User: The target is ubiquitin-like small modifier protein 1 from Symbiobacterium: MRIRLYGLLRDAAERQTALEMDVCEGETVGSLIDRLVAKYPRMRPLLFERPGVLYRHVMIVRNGRDVRDGEGLATPVLPDDEMAIFPPSAGG

The starting antibody Fv, numbered sequentially along each chain: VH: QVQLQQPGAELVKPGASVKLSCKASGYTFTKYGMHWVKQRPGRGLEWIGRIYPVNGDTKYNEKFKSKATLTVDKPSSTAYMQLSSLTSEDSAVYYCARFDFLPQFASEYWGQGTTLTVSS VL: QAVVTQESALTTSPGETVTLTCRSSTGAVDLYNLANWVQEKPDHLFTGLIGGMNKRVPGVPARFSGSLIGDKAALTITGAQTEDEAIYFCALLLDDVWVFGGGTKLTVL

Predicted structure:
């Protein structure tokens, strides 16, 4: 699946504007984000207020839909999905 | 309280350069991007570019790429925009603004603007 | 160069519903464009209304709403008031660059 990165997430991902990631069986938005942050640890303070809790101003768009309008981090993901992650400007 | 302080006016001659300032207070300067916007009567608003003070990373509107240079001074919490090779087309009000992607871009804090007059 | 297009002027009356639109020259507007709406009143008084397409800035009256209508971003004022007479700018994030529309002058008579 393709993940588009915005703002300071690009700096945390070695200036990449987008990433390709394999989808594991039973993967959710939340588990995918955990794997992404494990690969790029500098993303963690930009996305999470505390373990498992995104900052309220982080927006994750999956296939053109804000995940908070559905199942949030529990939203299932598929290999052909597209995702965009919009952090707060400075992780606050 | 968050404030973005800009000089009220600048008067400069054609061909010169000017460095416009934007002093931020009331928040952590390195936590937010700083944006610059041009306003001329009848022309609306034009986004010039933005800088992330934390690392100096810049992005410019292509129209302004050879005209504007964005910098910051972290110790003074001040953002700067230098405009080069000034012409009458550069006469405008210039705003600094603190933007976020969220909540909602919200232009929550705009400077009062600097009126730049380029006159021979 | 990407161009963002708005109605140049609209007229409404107190209590009426009015919709302002925001179109991109690069294609259909979608959620990734993070449409933003800013109000300008006299003496360069800028007030953010809507960002992220449909998220109202705290303190903005509930009569202001943002949406995606077809291929355009839209600002709807439900029950317009005389103090809503202003210029309204939209801004779209187009490939990591913000582009403002030309602004819509709203007259409330």
């Amino acid at each position: 699946m393709r993940i588009r990165l915005y703002g300071l997430l690009r700096d945390a991902a070695e200036r990449q504007t987008a990433l390709e990631m394999d989808v594991c069986e039973g993967e959710t938005v939340g588990s995918l984000i955990d794997r992404l942050v494990a690969k790029y640890p500098r993303m963690r303070p930009l996305l999470f207020e505390r373990p498992g809790v995104l900052y309220r101003h982080v927006m994750i768009v999956r296939n053109g839909r804000d995940v908070r309008d559905g199942e949030g981090l529990a939203t299932p993901v598929l290999p052909d999905d597209e995702m965009a992650i919009f952090p707060p400007s400075a992780g606050g | 309280q968050v404030q973005l302080q800009q000089p009220g006016a600048e008067l400069v001659k054609p061909g010169a350069s000017v460095k416009l300032s934007c002093k931020a207070s009331g928040y952590t300067f390195t936590k937010y991007g700083m944006h610059w916007v041009k306003q001329r009567p009848g022309r609306g608003l034009e986004w010039i570019g933005r800088i992330y003070p934390v690392n100096g990373d810049t992005k410019y509107n292509e129209k302004f790429k050879s005209k504007a240079t964005l910098t910051v001074d972290k110790p003074s919490s001040t953002a700067y925009m230098q405009l080069s090779s000034l012409t009458s087309e550069d006469s405008a009000v210039y705003y600094c603004a603190r933007f976020d992607f969220l909540p909602q871009f919200a232009s929550e804090y705009w400077g009062q603007g600097t009126t730049l007059t380029v006159s021979s | 160069q990407a161009v963002v297009t708005q109605e140049s002027a609209l007229t409404t009356s107190p209590g009426e519903t009015v919709t302002l639109t925001c179109r991109s020259s690069t294609g259909a507007v979608d959620l990734y464009n993070l449409a933003n709406w800013v109000q300008e009143k006299p003496d360069h008084l800028f007030t953010g209304l809507i960002g992220g397409m449909n998220k109202r800035v705290p303190g903005v009256p509930a009569r202001f709403s943002g949406s995606l209508i077809g291929d355009k971003a839209a600002l709807t004022i439900t029950g317009a008031q005389t103090e809503d007479e202003a210029i309204y700018f939209c801004a779209l994030l187009l490939d990591d660059v913000w582009v403002f529309g030309g602004g819509t002058k709203l007259t409330v008579l």

Expert: All structures and binding effects here are computed predictions, not experimental measurements.

User: In the first trial, heavy Asn55 hydrogen-bonds to target Asp11, while light Leu31 and Tyr32 rest around target Val61 and Gly64. I'm curious whether heavy Asn55Thr with light Leu31Asp/Tyr32Asp holds the target more firmly.

Expert: No, far less firmly, the predictions say, and no reliable pose emerges. Two carboxylates probably suit this partly nonpolar patch near target Asp66 poorly, though no change is isolated.

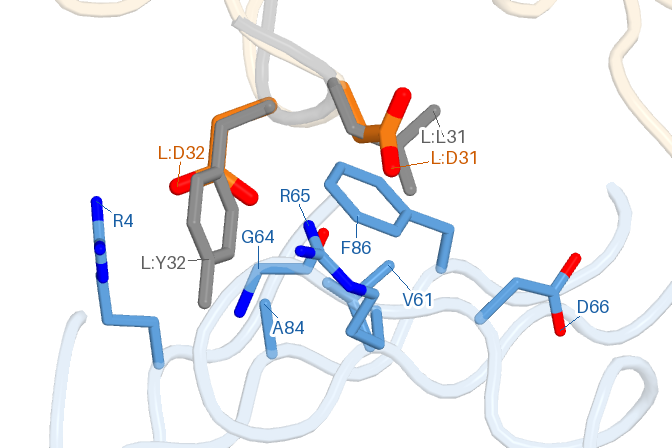
Light Leu31Asp/Tyr32Asp overlaid on the earlier pose near target Val61 and Asp66, with old side chains gray, new ones orange and target residues blue. These views use one predicted model apiece and draw its polar contacts as dashes; the text counts only contacts that most of the models share.

User: Light Asp96 forms a salt bridge with target Arg10. True or false: light Asp96Asn strengthens binding.

Expert: False; predicted binding gets weaker. The pose is uncertain, but asparagine keeps the size and drops the charge, suggesting that the charge matters.

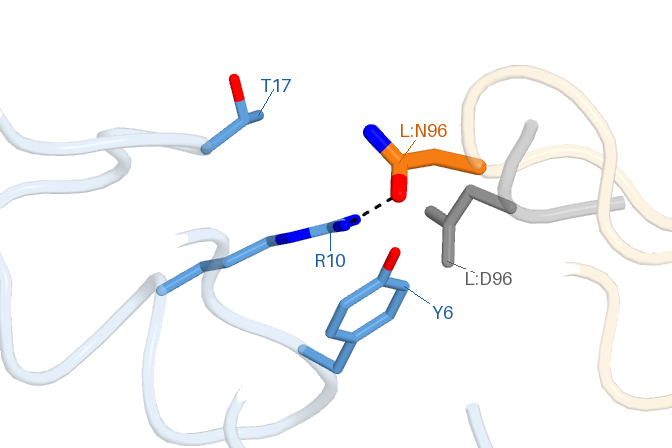
Light Asp96Asn beside target Tyr6 and Arg10.

User: Light Tyr32 touches target Arg4, Val61 and Ala84 and hydrogen-bonds to the Gly64 backbone. Does light Tyr32Arg outperform the working design?

Expert: No, it is predicted to underperform badly, with no dependable pose. Arginine may be repelled by target Arg4.

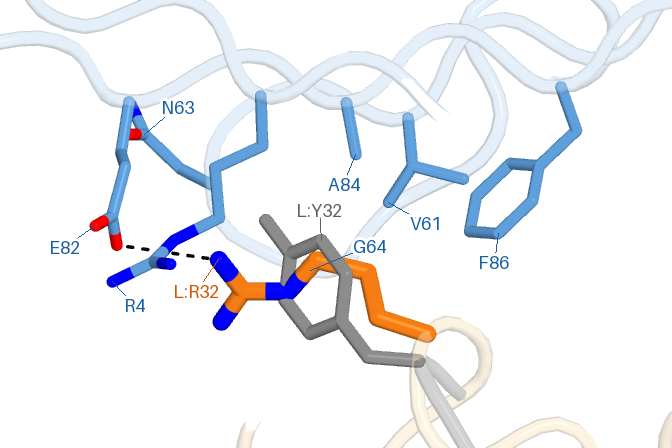
Light Tyr32Arg among target Arg4, Val61 and Ala84.

User: Heavy Lys31 bonds backbone to backbone with target Ala90, heavy Gly33 grazes target Ser89, and heavy Tyr52 lies against target Gly7 and Leu8. Is binding diminished in heavy Lys31Ser/Gly33Tyr/Tyr52Phe?

Expert: Yes, predicted binding is greatly diminished, and the placement is unclear. Tyrosine may not fit where glycine sits, but any of these changes could contribute.

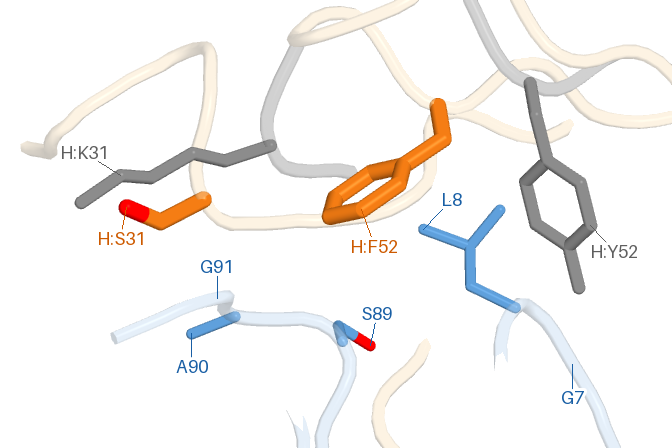
Heavy Lys31Ser/Tyr52Phe near target Gly7, Leu8 and Ala90.

User: Heavy Phe101 rests on target Gly7. What's the likely effect of heavy Phe101Ile?

Expert: Likely a loss in predicted binding. The new contacts are uncertain; a flat ring may lie against glycine better than a branched side chain does.

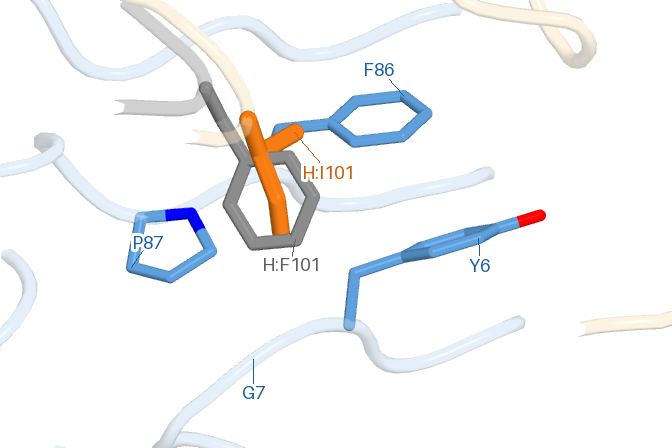
Heavy Phe101Ile near target Tyr6, Gly7 and Phe86.

User: Does light Asp96Phe, replacing the partner of target Arg10, leave binding unchanged?

Expert: No, computed binding goes down sharply, without a trustworthy pose. Like asparagine, phenylalanine cannot form the salt bridge, and its nonpolar bulk probably adds to the cost.

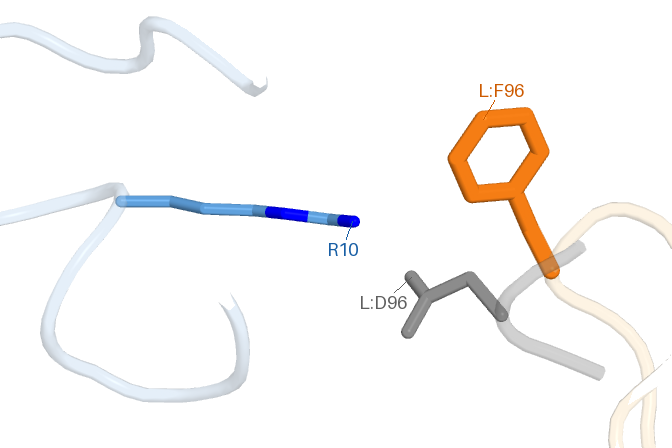
Light Asp96Phe overlaid on the earlier pose beside target Arg10.

User: Heavy Leu102 contacts target His57, Val58 and Met59. I'd appreciate your insight: does heavy Leu102Asn hold the target more firmly?

Expert: No, about as firmly in the model, so leucine stays. Asparagine hydrogen-bonds to the backbones of target His57 and Pro87 and touches Phe86, but light Lys55 loses its salt bridge to target Asp66. Gains and losses plausibly cancel.

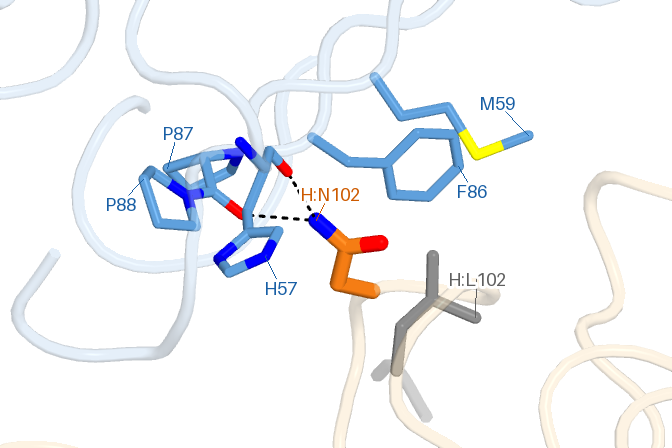
Heavy Leu102Asn near target His57, Phe86 and Pro87, with the old binder overlaid on the new pose.

User: Light Lys55 pairs with target Asp66 in the working design. True or false: light Lys55His strengthens binding.

Expert: That is false if lysine's charge is needed, but heavy Tyr52Asp comes first, replacing the ring against target Gly7 and Leu8. Predicted binding gets much weaker, with no settled pose. A short, charged side chain probably cannot cover that nonpolar surface.

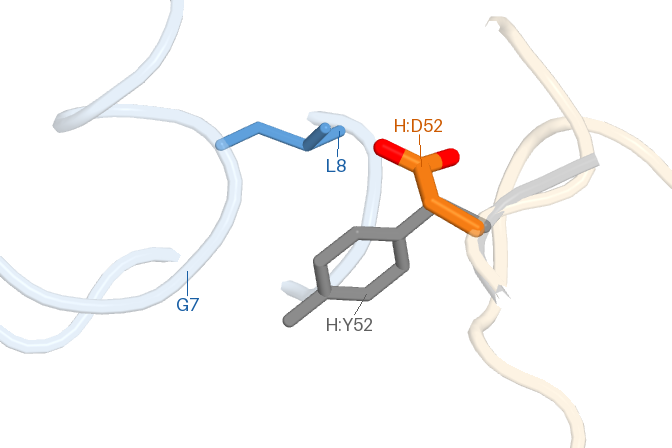
Heavy Tyr52Asp overlaid on the earlier pose near target Gly7 and Leu8.

User: Then does light Lys55His, replacing the partner of target Asp66, outperform the working design?

Expert: No, it is expected to underperform. The pose is unresolved, but histidine, shorter and mostly neutral, is unlikely to preserve the salt bridge.

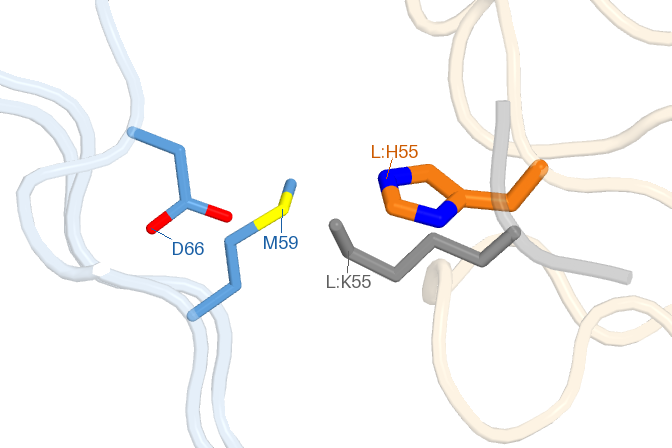
Light Lys55His near target Met59 and Asp66.

User: Back to heavy Leu102, against target His57, Val58 and Met59. Is binding diminished with heavy Leu102Ile?

Expert: No; predicted binding is enhanced, and this becomes the working design. Isoleucine concentrates on target Met59, which light Leu31 now also touches. Its branching may fit the methionine better than leucine or polar asparagine does.

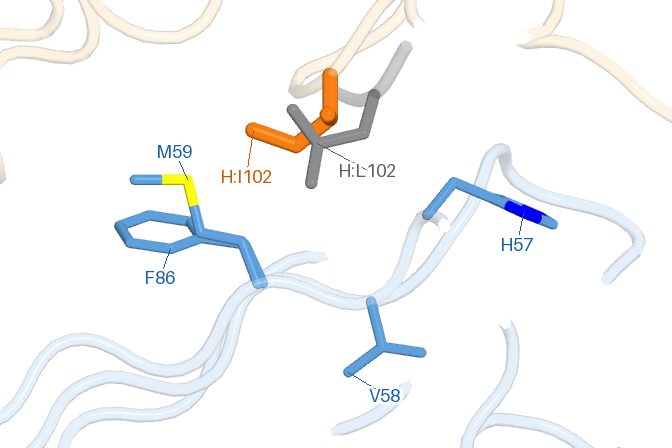
Heavy Leu102Ile beside target His57, Val58 and Met59.

User: Heavy Val54 touches target Leu8. What's the likely effect of heavy Val54Trp?

Expert: Likely a gain in modelled binding, and the change is kept. Tryptophan spans target Gly7 and Leu8. That broader coverage apparently outweighs some lost packing elsewhere and the approach of heavy Arg50 to the similarly charged target Arg10.

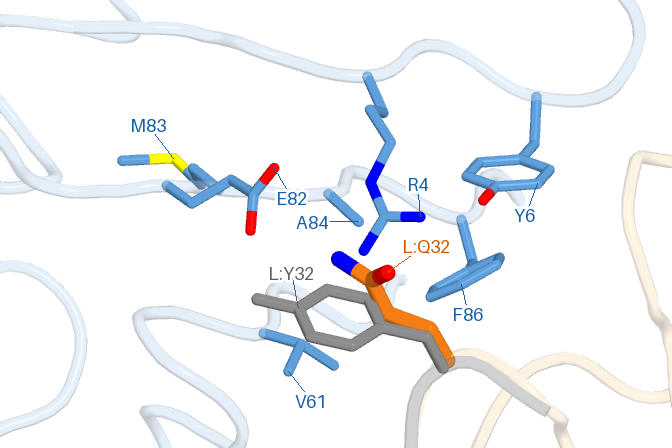
Light Tyr32Gln overlaid on the earlier pose near target Arg4, Val61 and Ala84.

User: One trial precedes that tryptophan change and starts from the heavy Ile102 design. Light Tyr32 lies around target Val61, while light Lys55 and Asp96 pair with target Asp66 and Arg10. Does light Tyr32Gln/Lys55Asp/Asp96Glu leave binding unchanged?

Expert: No, predicted binding falls steeply, with no reliable pose. Light Asp55 may repel target Asp66, although the changes are not separated. They are dropped, so the working design carries heavy Val54Trp/Leu102Ile.

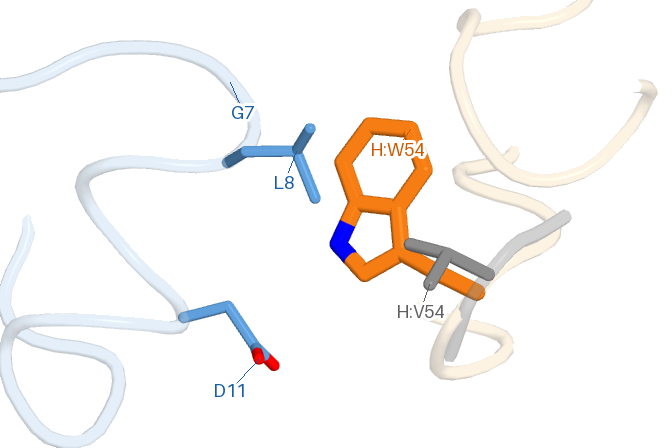
Heavy Val54Trp near target Gly7, Leu8 and Asp11, with the old binder overlaid on the new pose.

User: Heavy Phe101 now touches target Tyr6 and Phe86, heavy Gln104 meets target His57, and light Tyr32 hydrogen-bonds to the backbones of target Asn63, Gly64 and Glu82. I'm curious whether heavy Phe101Pro/Gln104Met with light Tyr32Gln binds more firmly.

Expert: No, far less firmly by prediction. Proline touches only target Gly92, methionine meets His57 and Pro88, and glutamine keeps just Val61. The light Lys55 salt bridge also disappears. Losing the heavy Phe101 ring may contribute, as the isoleucine trial suggests.

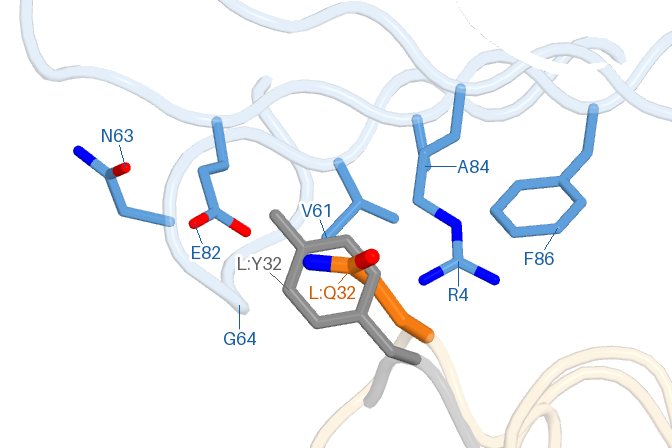
Light Tyr32Gln near target Val61, Asn63, Gly64 and Glu82.

User: Heavy Phe105 touches target Pro88, light Leu31 contacts target Val61, Arg65 and Asp66, and light Tyr32 has those same backbone bonds. True or false: heavy Phe105Asp with light Leu31Phe/Tyr32Gln strengthens binding.

Expert: True, predicted binding improves greatly, and all three changes carry forward. Phenylalanine keeps leucine's contacts and adds a backbone-to-backbone hydrogen bond with target Gly64. Glutamine touches target Ala84, aspartate has no lasting contact, and heavy Phe101 gains target Pro87 and Gly91. The loops may seat better together, but no single change earns the credit; the same glutamine appears in two much poorer variants.

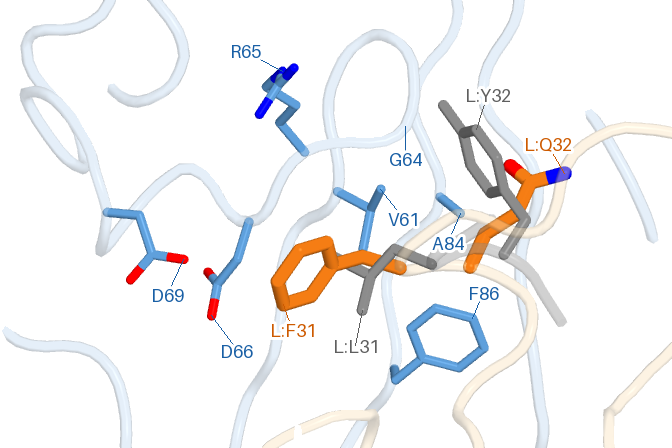
Light Leu31Phe/Tyr32Gln near target Val61, Gly64 and Ala84.

User: Heavy Tyr52 touches target Gly7, light Phe31 covers the target's Val61 patch, and light Leu34 meets target Phe86. Does heavy Tyr52Phe with light Phe31Gly/Leu34Asp outperform the working design?

Expert: No, it underperforms by a wide predicted margin. The pose changes: phenylalanine meets target Tyr6 and Phe86, glycine's backbone bonds to Arg2, and aspartate forms a salt bridge with Arg4. These contacts apparently cannot replace the original nonpolar fit.

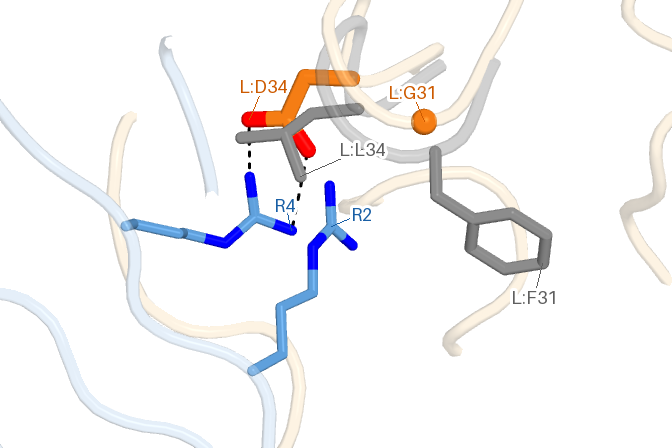
Light Phe31Gly/Leu34Asp near target Arg2 and Arg4, with the old binder overlaid on the new pose.

User: Heavy Lys31 bonds to the target's Ala90 backbone, heavy Tyr32 touches target Ser89, and light Leu34 meets target Phe86. Is binding diminished by heavy Lys31Leu/Tyr32His with light Leu34Trp?

Expert: Yes, severely in the predictions, and no clear pose results. Tryptophan might crowd target Phe86, though the heavy changes could also be responsible.

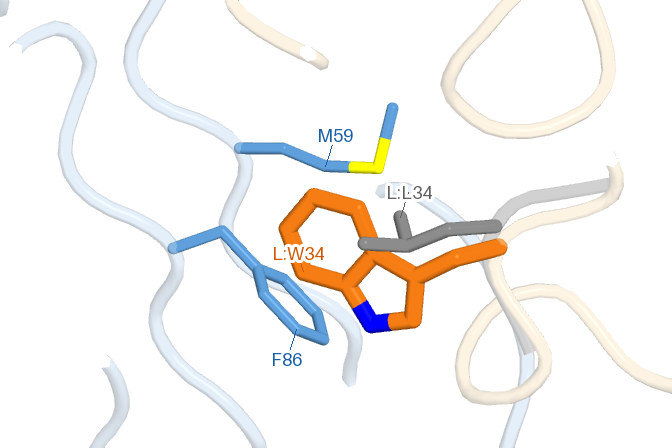
Light Leu34Trp overlaid on the earlier pose near target Met59 and Phe86.

User: Does light Leu34Gly, removing that side chain from target Phe86, leave binding unchanged?

Expert: Yes, computed binding is essentially unchanged, and leucine stays. Glycine makes no stable contact and heavy Phe101 loses some packing, but light Phe31 and Lys55 reach target Met59, perhaps compensating.

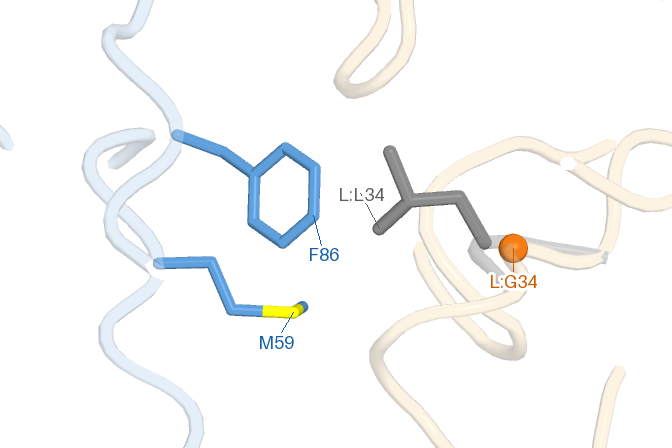
Light Leu34Gly near target Met59 and Phe86.

User: Which design is best overall?

Expert: The one with heavy Val54Trp/Leu102Ile/Phe105Asp and light Leu31Phe/Tyr32Gln, which has a confidently modelled interface and is predicted to bind far better than the start: VH: QVQLQQPGAELVKPGASVKLSCKASGYTFTKYGMHWVKQRPGRGLEWIGRIYPWNGDTKYNEKFKSKATLTVDKPSSTAYMQLSSLTSEDSAVYYCARFDFIPQDASEYWGQGTTLTVSS VL: QAVVTQESALTTSPGETVTLTCRSSTGAVDFQNLANWVQEKPDHLFTGLIGGMNKRVPGVPARFSGSLIGDKAALTITGAQTEDEAIYFCALLLDDVWVFGGGTKLTVL

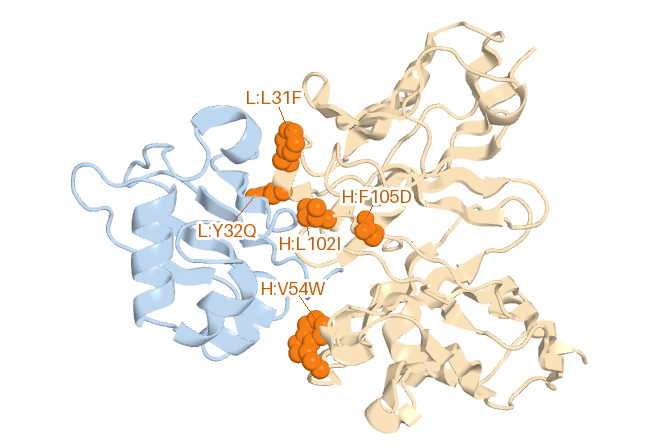
The final complex, with the target pale blue, the binder pale orange and changed side chains as orange spheres.

User: What does this target want from a binder?

Expert: The predictions favor aromatic rings at heavy 52 and 54 over the target's Gly7 and Leu8 patch, phenylalanine at heavy 101 against target Tyr6 and Phe86, and isoleucine at heavy 102 on target Met59. They also favor complementary charges: light Asp96 for target Arg10 and light Lys55 for target Asp66. Light Phe31 and Gln32, near target Val61 and Ala84, are supported only as a set with heavy Asp105. Light 34 tolerates losing its side chain.

They argue against neutralizing either salt bridge, removing the rings at heavy 52 or 101, and placing arginine at light 32. Acidic residues at light 31 and 32, and bulky ones at heavy 33 or light 34, also look unfavorable, though only on evidence from combined changes.